User: What surface does this minibinder cover on its target, a type VI secretion system-associated lipoprotein from Vibrio?

Target: MKKLLPLFLLILLSGCSSQPDPTLIDLKLAASSNLNPDQVGRPSPMVVKLIELNAATTFENAGFFQLYNSASSTLGPDLVAEEEVIMRPGETKDLKLRINDGSKYIGVIGAYQQLDDSQWKFLHTVEIEDRQSVELAITKSSILRVKYVKSQKNKPTTPSTDNE

Starting binder: MVKEFETLEELLKFIEKMDKEELEKYEIYPIFSINEDGDYDYAEKGYLLKKKGEEEIPLRYARYPRKQ

A model of the two together, with the target as the first chain:
């Protein structure tokens, strides 16, 4: 009896040790002080949507109102999840995202008041089962990636560690 | 034109006047160092603003330890 229990427990532990690593993104959103100006140039808060995708093409081709108002019908099976945050002028948000299984991309859209004058759409390709760091600047007119630290797991060994 | 910034806030302040069309002329690269384990230390602080179609960024921005 007791000998069978230790063997059974050992088998269970072996099965559990092969789980895949989670997909994690440290996402920093940094809004400029003149974020989202209105018709007279006053900075305004802005909705930013985060959209998890398993495929990028429909998102890349879709217009703002299709993605903002009708994301589910527009993206269909490509849509995995969506979330909204509100960015205020001069605000920085640090988000720690656990990405759902099957998601290969994070789409980011900003609800700019001066939509025609904006680069309101951004797409990030996710490093699956790894941790990555992304910084986005959200200016009065554009969403820009300003820093990306790719996977720590897959970095090559560098010879420069011996040479300062 | 190539210009270096120590902080994200400084970069944002420099580009805040630029409209979409002007910003589209530029690329932004991080500045980081390699830690003692040979990994990139993204806690390195700095950003390089570069106009598109100009010379490649020298690798020294990606490889050297920085000073605070």
């Amino acid at each position: 009896m007791k000998k069978l229990l230790p063997l059974f427990l050992l088998i269970l532990l072996s099965g559990c040790s092969s789980q895949p690593d989670p997909t994690l993104i440290d996402l920093k959103l940094a809004a400029s002080s003149n974020l989202n100006p209105d018709q007279v140039g006053r900075p305004s808060p802005m909705v930013v949507k985060l959209i998890e995708l398993n495929a990028a093409t429909t998102f890349e081709n879709a217009g703002f109102f299709q993605l903002y108002n009708s994301a589910s019908s527009t993206l269909g099976p490509d849509l995995v999840a969506e979330e909204e945050v509100i960015m205020r002028p001069g605000e920085t948000k640090d988000l720690k995202l656990r990405i759902n299984d099957g998601s290969k991309y994070i789409g980011v859209i900003g609800a700019y008041q001066q939509l025609d004058d904006s680069q309101w759409k951004f797409l990030h390709t996710v490093e699956i089962e790894d941790r990555q760091s992304v910084e986005l600047a959200i200016t009065k007119s554009s969403i820009l990636r300003v820093k990306y630290v790719k996977s720590q797991k897959n970095k090559p060994t560098t010879p420069s560690t011996d040479n300062e | 034109m190539v210009k270096e910034f120590e902080t994200l806030e400084e970069l944002l302040k420099f580009i805040e006047k630029m409209d979409k069309e002007e910003l589209e002329k530029y690329e932004i690269y991080p500045i980081f160092s390699i830690n003692e384990d040979g990994d990139y230390d993204y806690a390195e602080k700095g950003y390089l603003l570069k106009k598109k179609g100009e010379e490649e960024i020298p690798l020294r921005y990606a490889r050297y330890p920085r000073k605070q």

Reply: It lies over the target's strand residues A30, S133, E135, L144 and K147, and loop residues N34, D116 to Q119 and V146. All structures and outcomes here are computed, not measured.

User: With that binder as the template, what does E16K+K17E do?

Reply: The binder's loop residue E16 hydrogen-bonds through its backbone to target N34, while K17 grazes target K140. The mutant is far inferior by the score. It has no reliable placement, so neither charge reversal can be singled out.

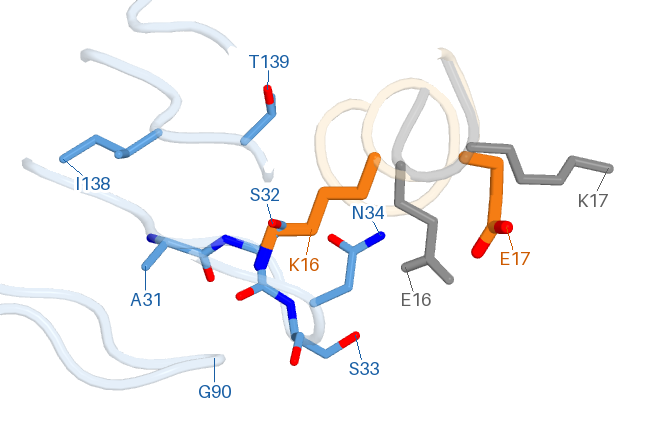
E16K+K17E overlaid on the template's pose near target S33, N34 and T139, with old side chains gray, new ones orange and target residues blue. Dashes in these pictures mark polar contacts in a single prediction; the text follows the consensus of the predictions, so the two can differ.

User: And K20L, in the second helix?

Reply: Binder K20 hydrogen-bonds to the target's D116 backbone and rests against D117, S118 and Q119. This is a poorer predicted binder. Leucine keeps the packing but loses the bond, and the pose moves, suggesting that this polar loop suits a donor.

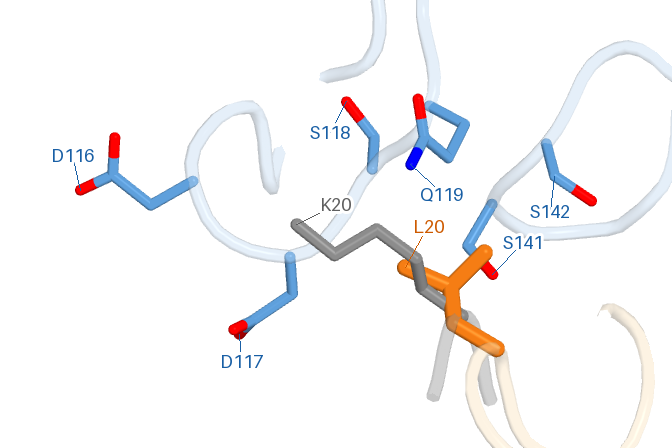
K20L beside target D116 to Q119.

User: What about F32G?

Reply: F32, in the binder's second strand, has no lasting target contact. The mutant is superior by the score and becomes the template. Glycine makes no steady contact either, but the binder resettles, with Y40 against target V149 and Y42 bonded to that residue's backbone. Removing the ring may allow this fit.

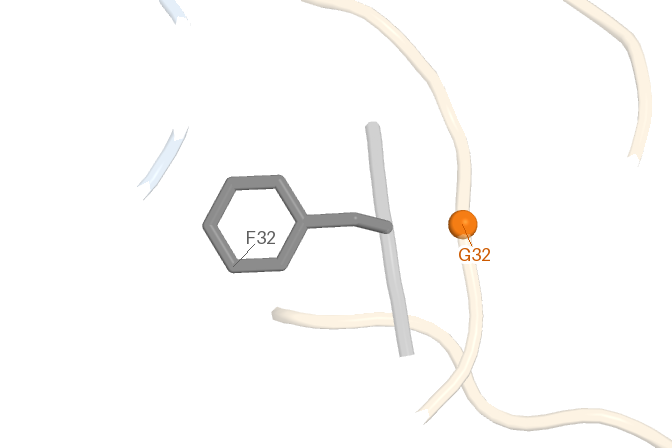
F32G, with no target residue near enough to show.

User: How does E27Q+Y42V compare?

Reply: Binder E27, in that strand, forms a salt bridge with target K147. The loop residue Y42 contacts target Y148 and V149, bonding to the latter's backbone. The score is essentially unchanged, and the template stays. Q27 loses contact and V42 retains only V149 packing, but new first-helix contacts with target A137, T139 and V146 may compensate.

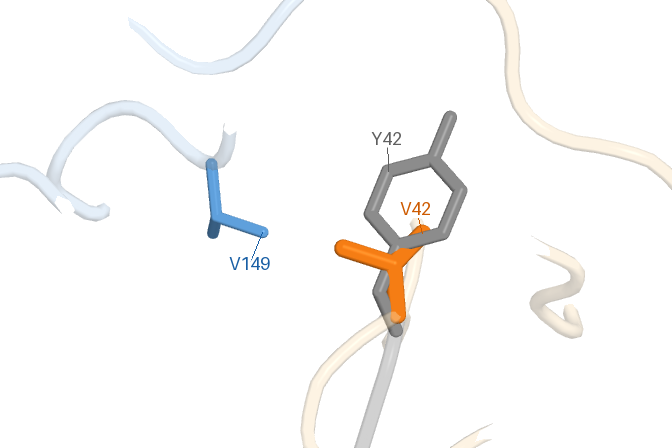
Y42V near target V149, with the template overlaid on the new pose.

User: And E16R+E27D?

Reply: E16 makes backbone hydrogen bonds to target N34 and K140, and E27 pairs with K147. The result is a much poorer predicted binder, with no dependable pose. Arginine near K140, or aspartate's shorter reach, could be responsible.

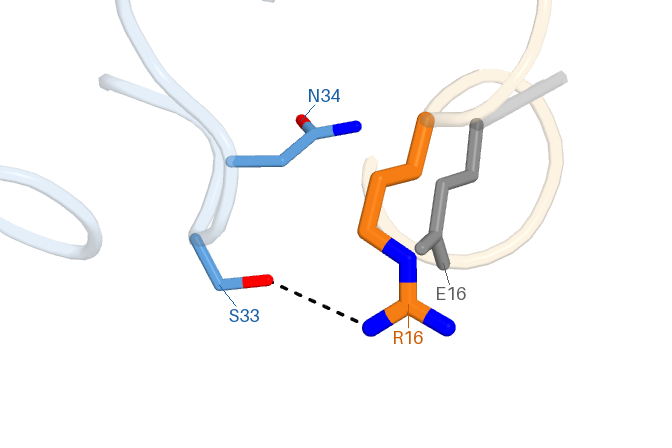
E16R beside target S33 and N34.

User: What happens with Y29F+P30A?

Reply: In the second strand, Y29 leans on target K147, and P30 on V146 and Y148. This pair gives a better predicted binder and is carried forward. F29 adds contact with V149, A30 pairs its backbone with K147 and V149, and G32 also pairs with V149. Alanine supplies the backbone NH that proline lacks, plausibly aiding strand pairing, though F29 may contribute.

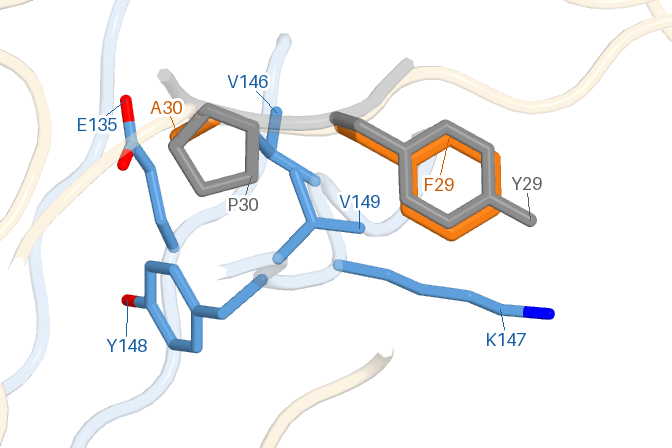
Y29F+P30A along target V146 to V149.

User: What about E9Q+D37N?

Reply: Neither E9, in the first helix, nor D37, in a loop, steadily contacts the target. By the score this mutant is superior, making it the new template. Q9 hydrogen-bonds to the target's A31 backbone, K20 gains a bond to the S118 backbone, and N37 stays uninvolved. Glutamine's amide may help, but so might shedding negative charge.

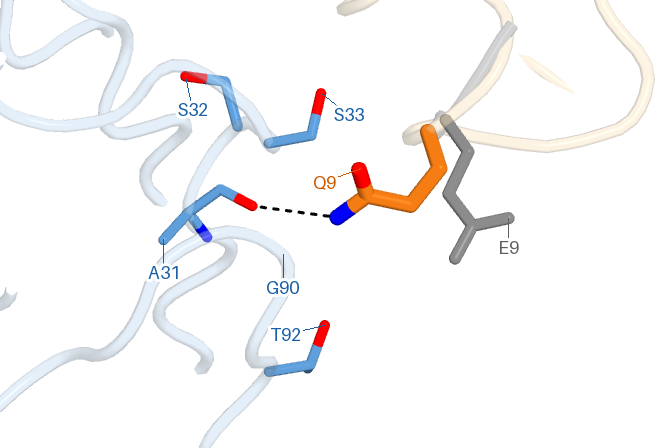
E9Q near target A31, S32 and T92.

User: And Y47N?

Reply: Y47, in the binder's fourth strand, hydrogen-bonds to target E135 and lies against V146. Predicted binding is far poorer. Asparagine only brushes V146, the E135 bond goes, and binder residues 27 to 29 lose contacts with K147. Tyrosine's reach and bulk probably brace the strand pairing.

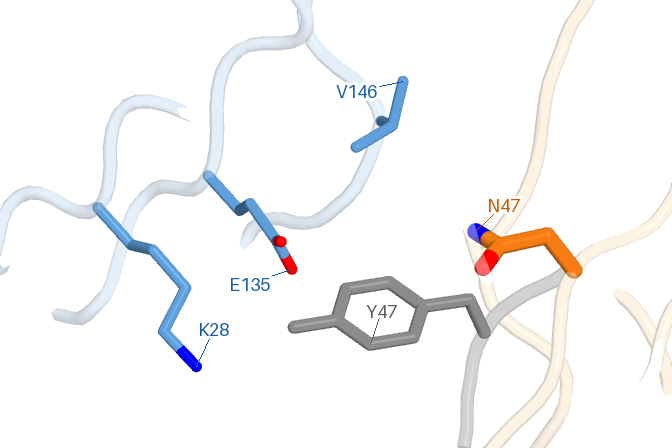
Y47N near target K28, E135 and V146.

User: What does F29Y+A30P do?

Reply: F29 touches target K147 and V149, whose backbones pair with A30. Restoring the original residues is inferior by the score. Y29 keeps the same partners, while P30 rests on V146 and Y148 without the backbone bonds, which points to proline as the likelier cause.

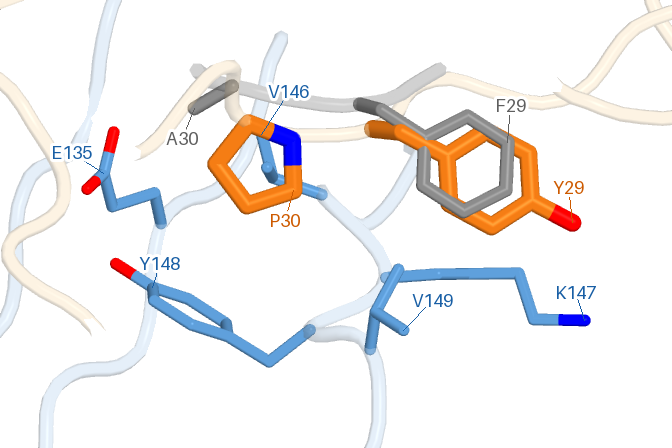
F29Y+A30P beside target V146 to V149.

User: And A30Q alone?

Reply: Besides its backbone pairing, A30 nestles against target Y148. The mutant is a far poorer predicted binder. Q30 keeps the pairing but loses Y148, and in the shifted pose binder I31 and G32 lose their V149 contacts. The site seems to need a small side chain as well as a free NH.

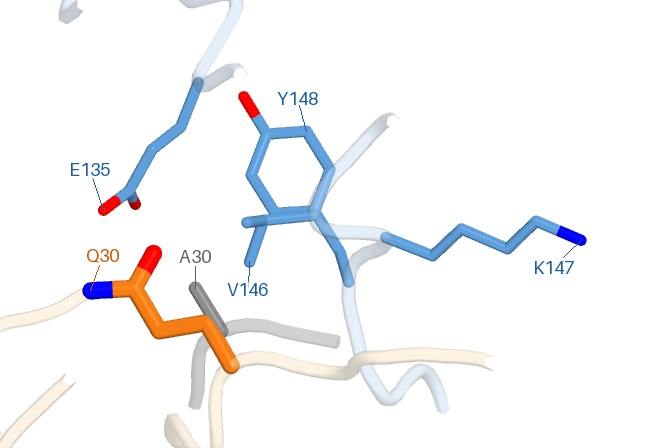
A30Q near target E135, V146, K147 and Y148.

User: How about Y47F+Y61F?

Reply: Y47 contacts target E135 and V146. Y61, in the fifth strand, sits against V149 and bonds through its backbone to Q152. Removing both hydroxyls proves far inferior by the score. F47 keeps V146 but loses the E135 bond, F61 hardly reaches V149, and G32 loses its pairing with target S151. As with Y47N, the missing E135 bond may matter, but Y61F could share the cost.

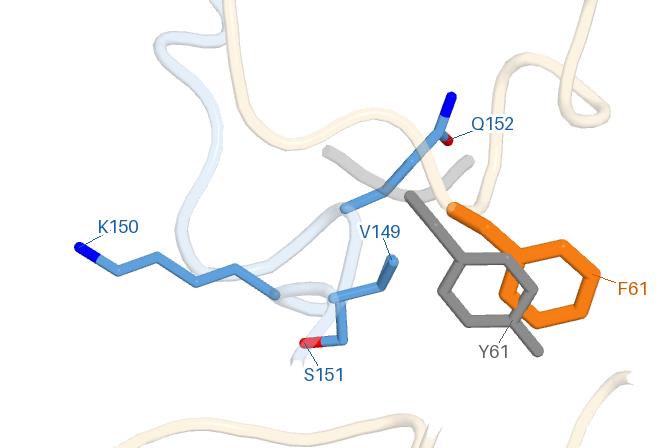
Y61F beside target V149 to Q152.

User: And R63V+K67L?

Reply: R63, in the fifth strand, forms a salt bridge with target E164 but lies near the like-charged K147. K67, in the tail, has no stable contact. This yields a poorer predicted binder. V63 skims Y148 and V149, and L67 skims K147, which perhaps fails to repay the lost bridge.

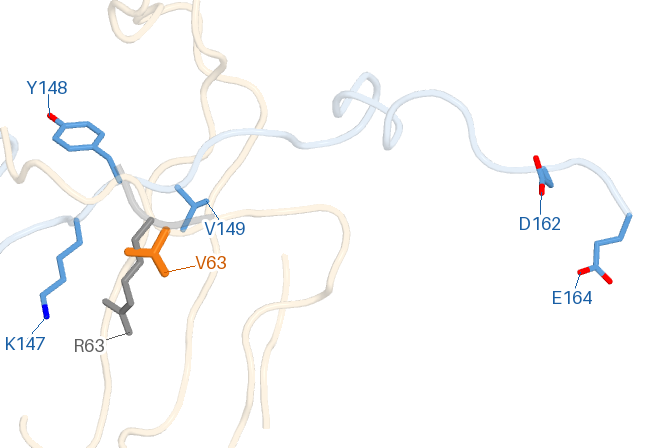
R63V near target K147, Y148, V149 and E164.

User: What about I28T+I57F?

Reply: Second-strand I28 presses on target V146 and pairs its backbone with K147, while the loop residue I57 touches V149. By the score, the mutant is greatly inferior, and its placement is uncertain. Added polarity at 28 or bulk at 57 might upset these nonpolar contacts.

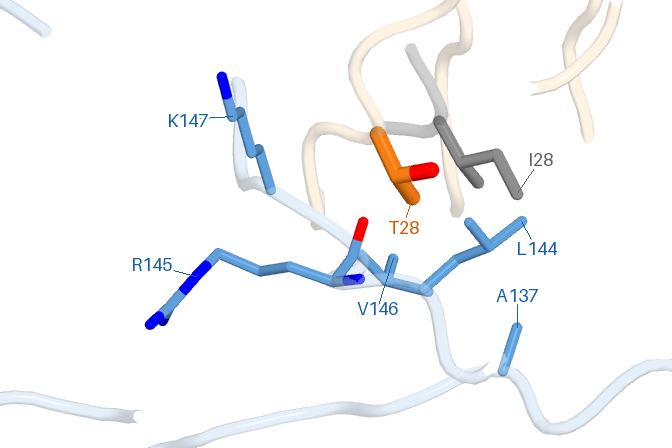
I28T overlaid on the template's pose near target L144 to K147.

User: And L8F+E16K?

Reply: First-helix L8 lightly touches target A30, E135 and V146, and E16's backbone bonds to N34 and K140. Predicted binding becomes much poorer. The binder moves, with F8 now against Q119 and S142, K16 disengaged and K20's hydrogen bonds gone. Every mutant with a positive residue at 16 fares badly, hinting at repulsion from K140, though each carries another mutation.

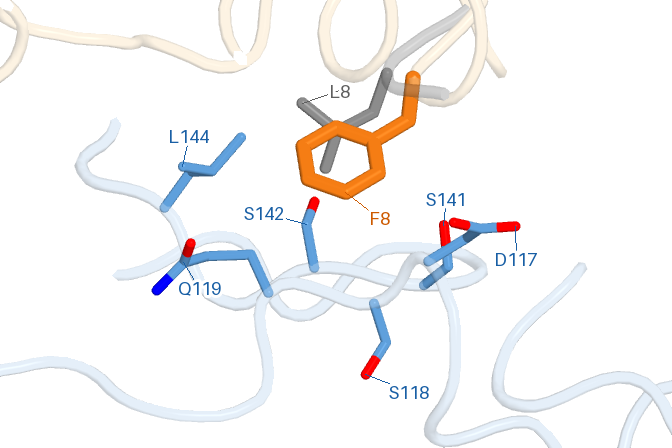
L8F near target Q119, S142 and L144, with the template overlaid on the new pose.

User: What does M18W+E27K do?

Reply: The loop residue M18 grazes target K140 and S141. E27 bridges to K147, though it sits near the acidic E164. The score rates this far inferior. W18 only skims K140, K27 ends up by N163 and E164, and I28 loses its backbone pairing with K147. Charge repulsion may displace the strand, although tryptophan could contribute.

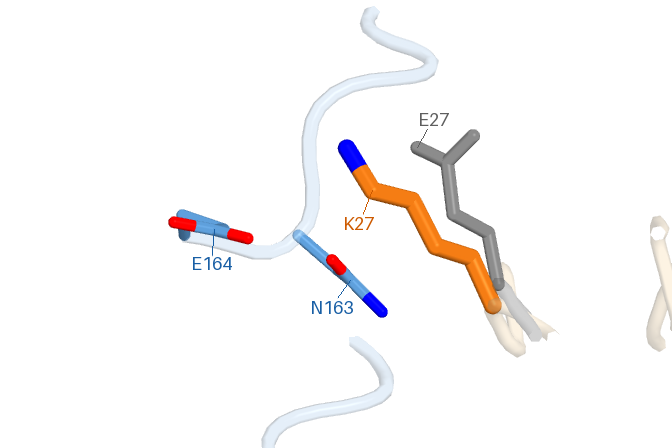
E27K near target N163 and E164, with the template overlaid on the new pose.

User: And E27R+I57V?

Reply: E27 again starts out paired with target K147, and I57 against V149. It is a much poorer predicted binder. Neither new residue holds a contact, and the shift costs Q9 its bond to target A31. Since E27Q was tolerated in an earlier pair, positive charge may hurt more than losing the bridge, though I57V clouds that reading.

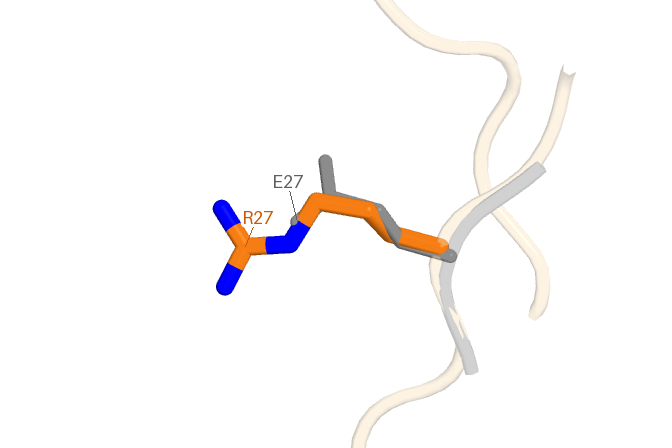
E27R, with the template overlaid on the new pose and no target residue near enough to show.

User: Which design is best overall, and what does this target want?

Reply: The template carrying E9Q+Y29F+P30A+F32G+D37N is a far better predicted binder than the start, with a confidently modelled interface.

Final binder: MVKEFETLQELLKFIEKMDKEELEKYEIFAIGSINENGDYDYAEKGYLLKKKGEEEIPLRYARYPRKQ

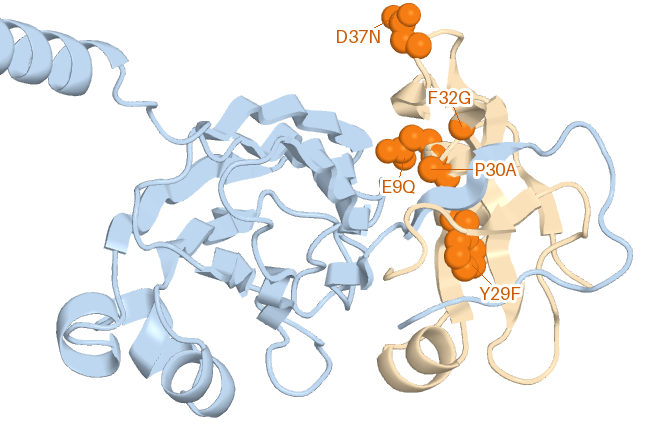
The final complex, with the target pale blue, the binder pale orange and mutated side chains as orange spheres.

The predictions favor a binder strand that pairs with the target's backbone at K147, V149 and S151, using a small residue with a free NH at binder position 30 and glycine at 32. Nonpolar I28, F29, I31 and I57 cover target V146 and V149, while binder residues 59 to 64 add backbone bonds along Y148 to Q152.

Around this core, they favor tyrosine at 47 for target E135 and V146, and lysine at 20 for the backbones of D116 and S118. Evidence from paired mutations also supports glutamine at 9, glutamate at 16, glutamate or glutamine at 27, and arginine at 63. They disfavor proline or a long side chain at 30, phenylalanine at 32, losing the hydrogen-bonding groups at 20 or 47 and, less certainly, positive charge at 16 or 27.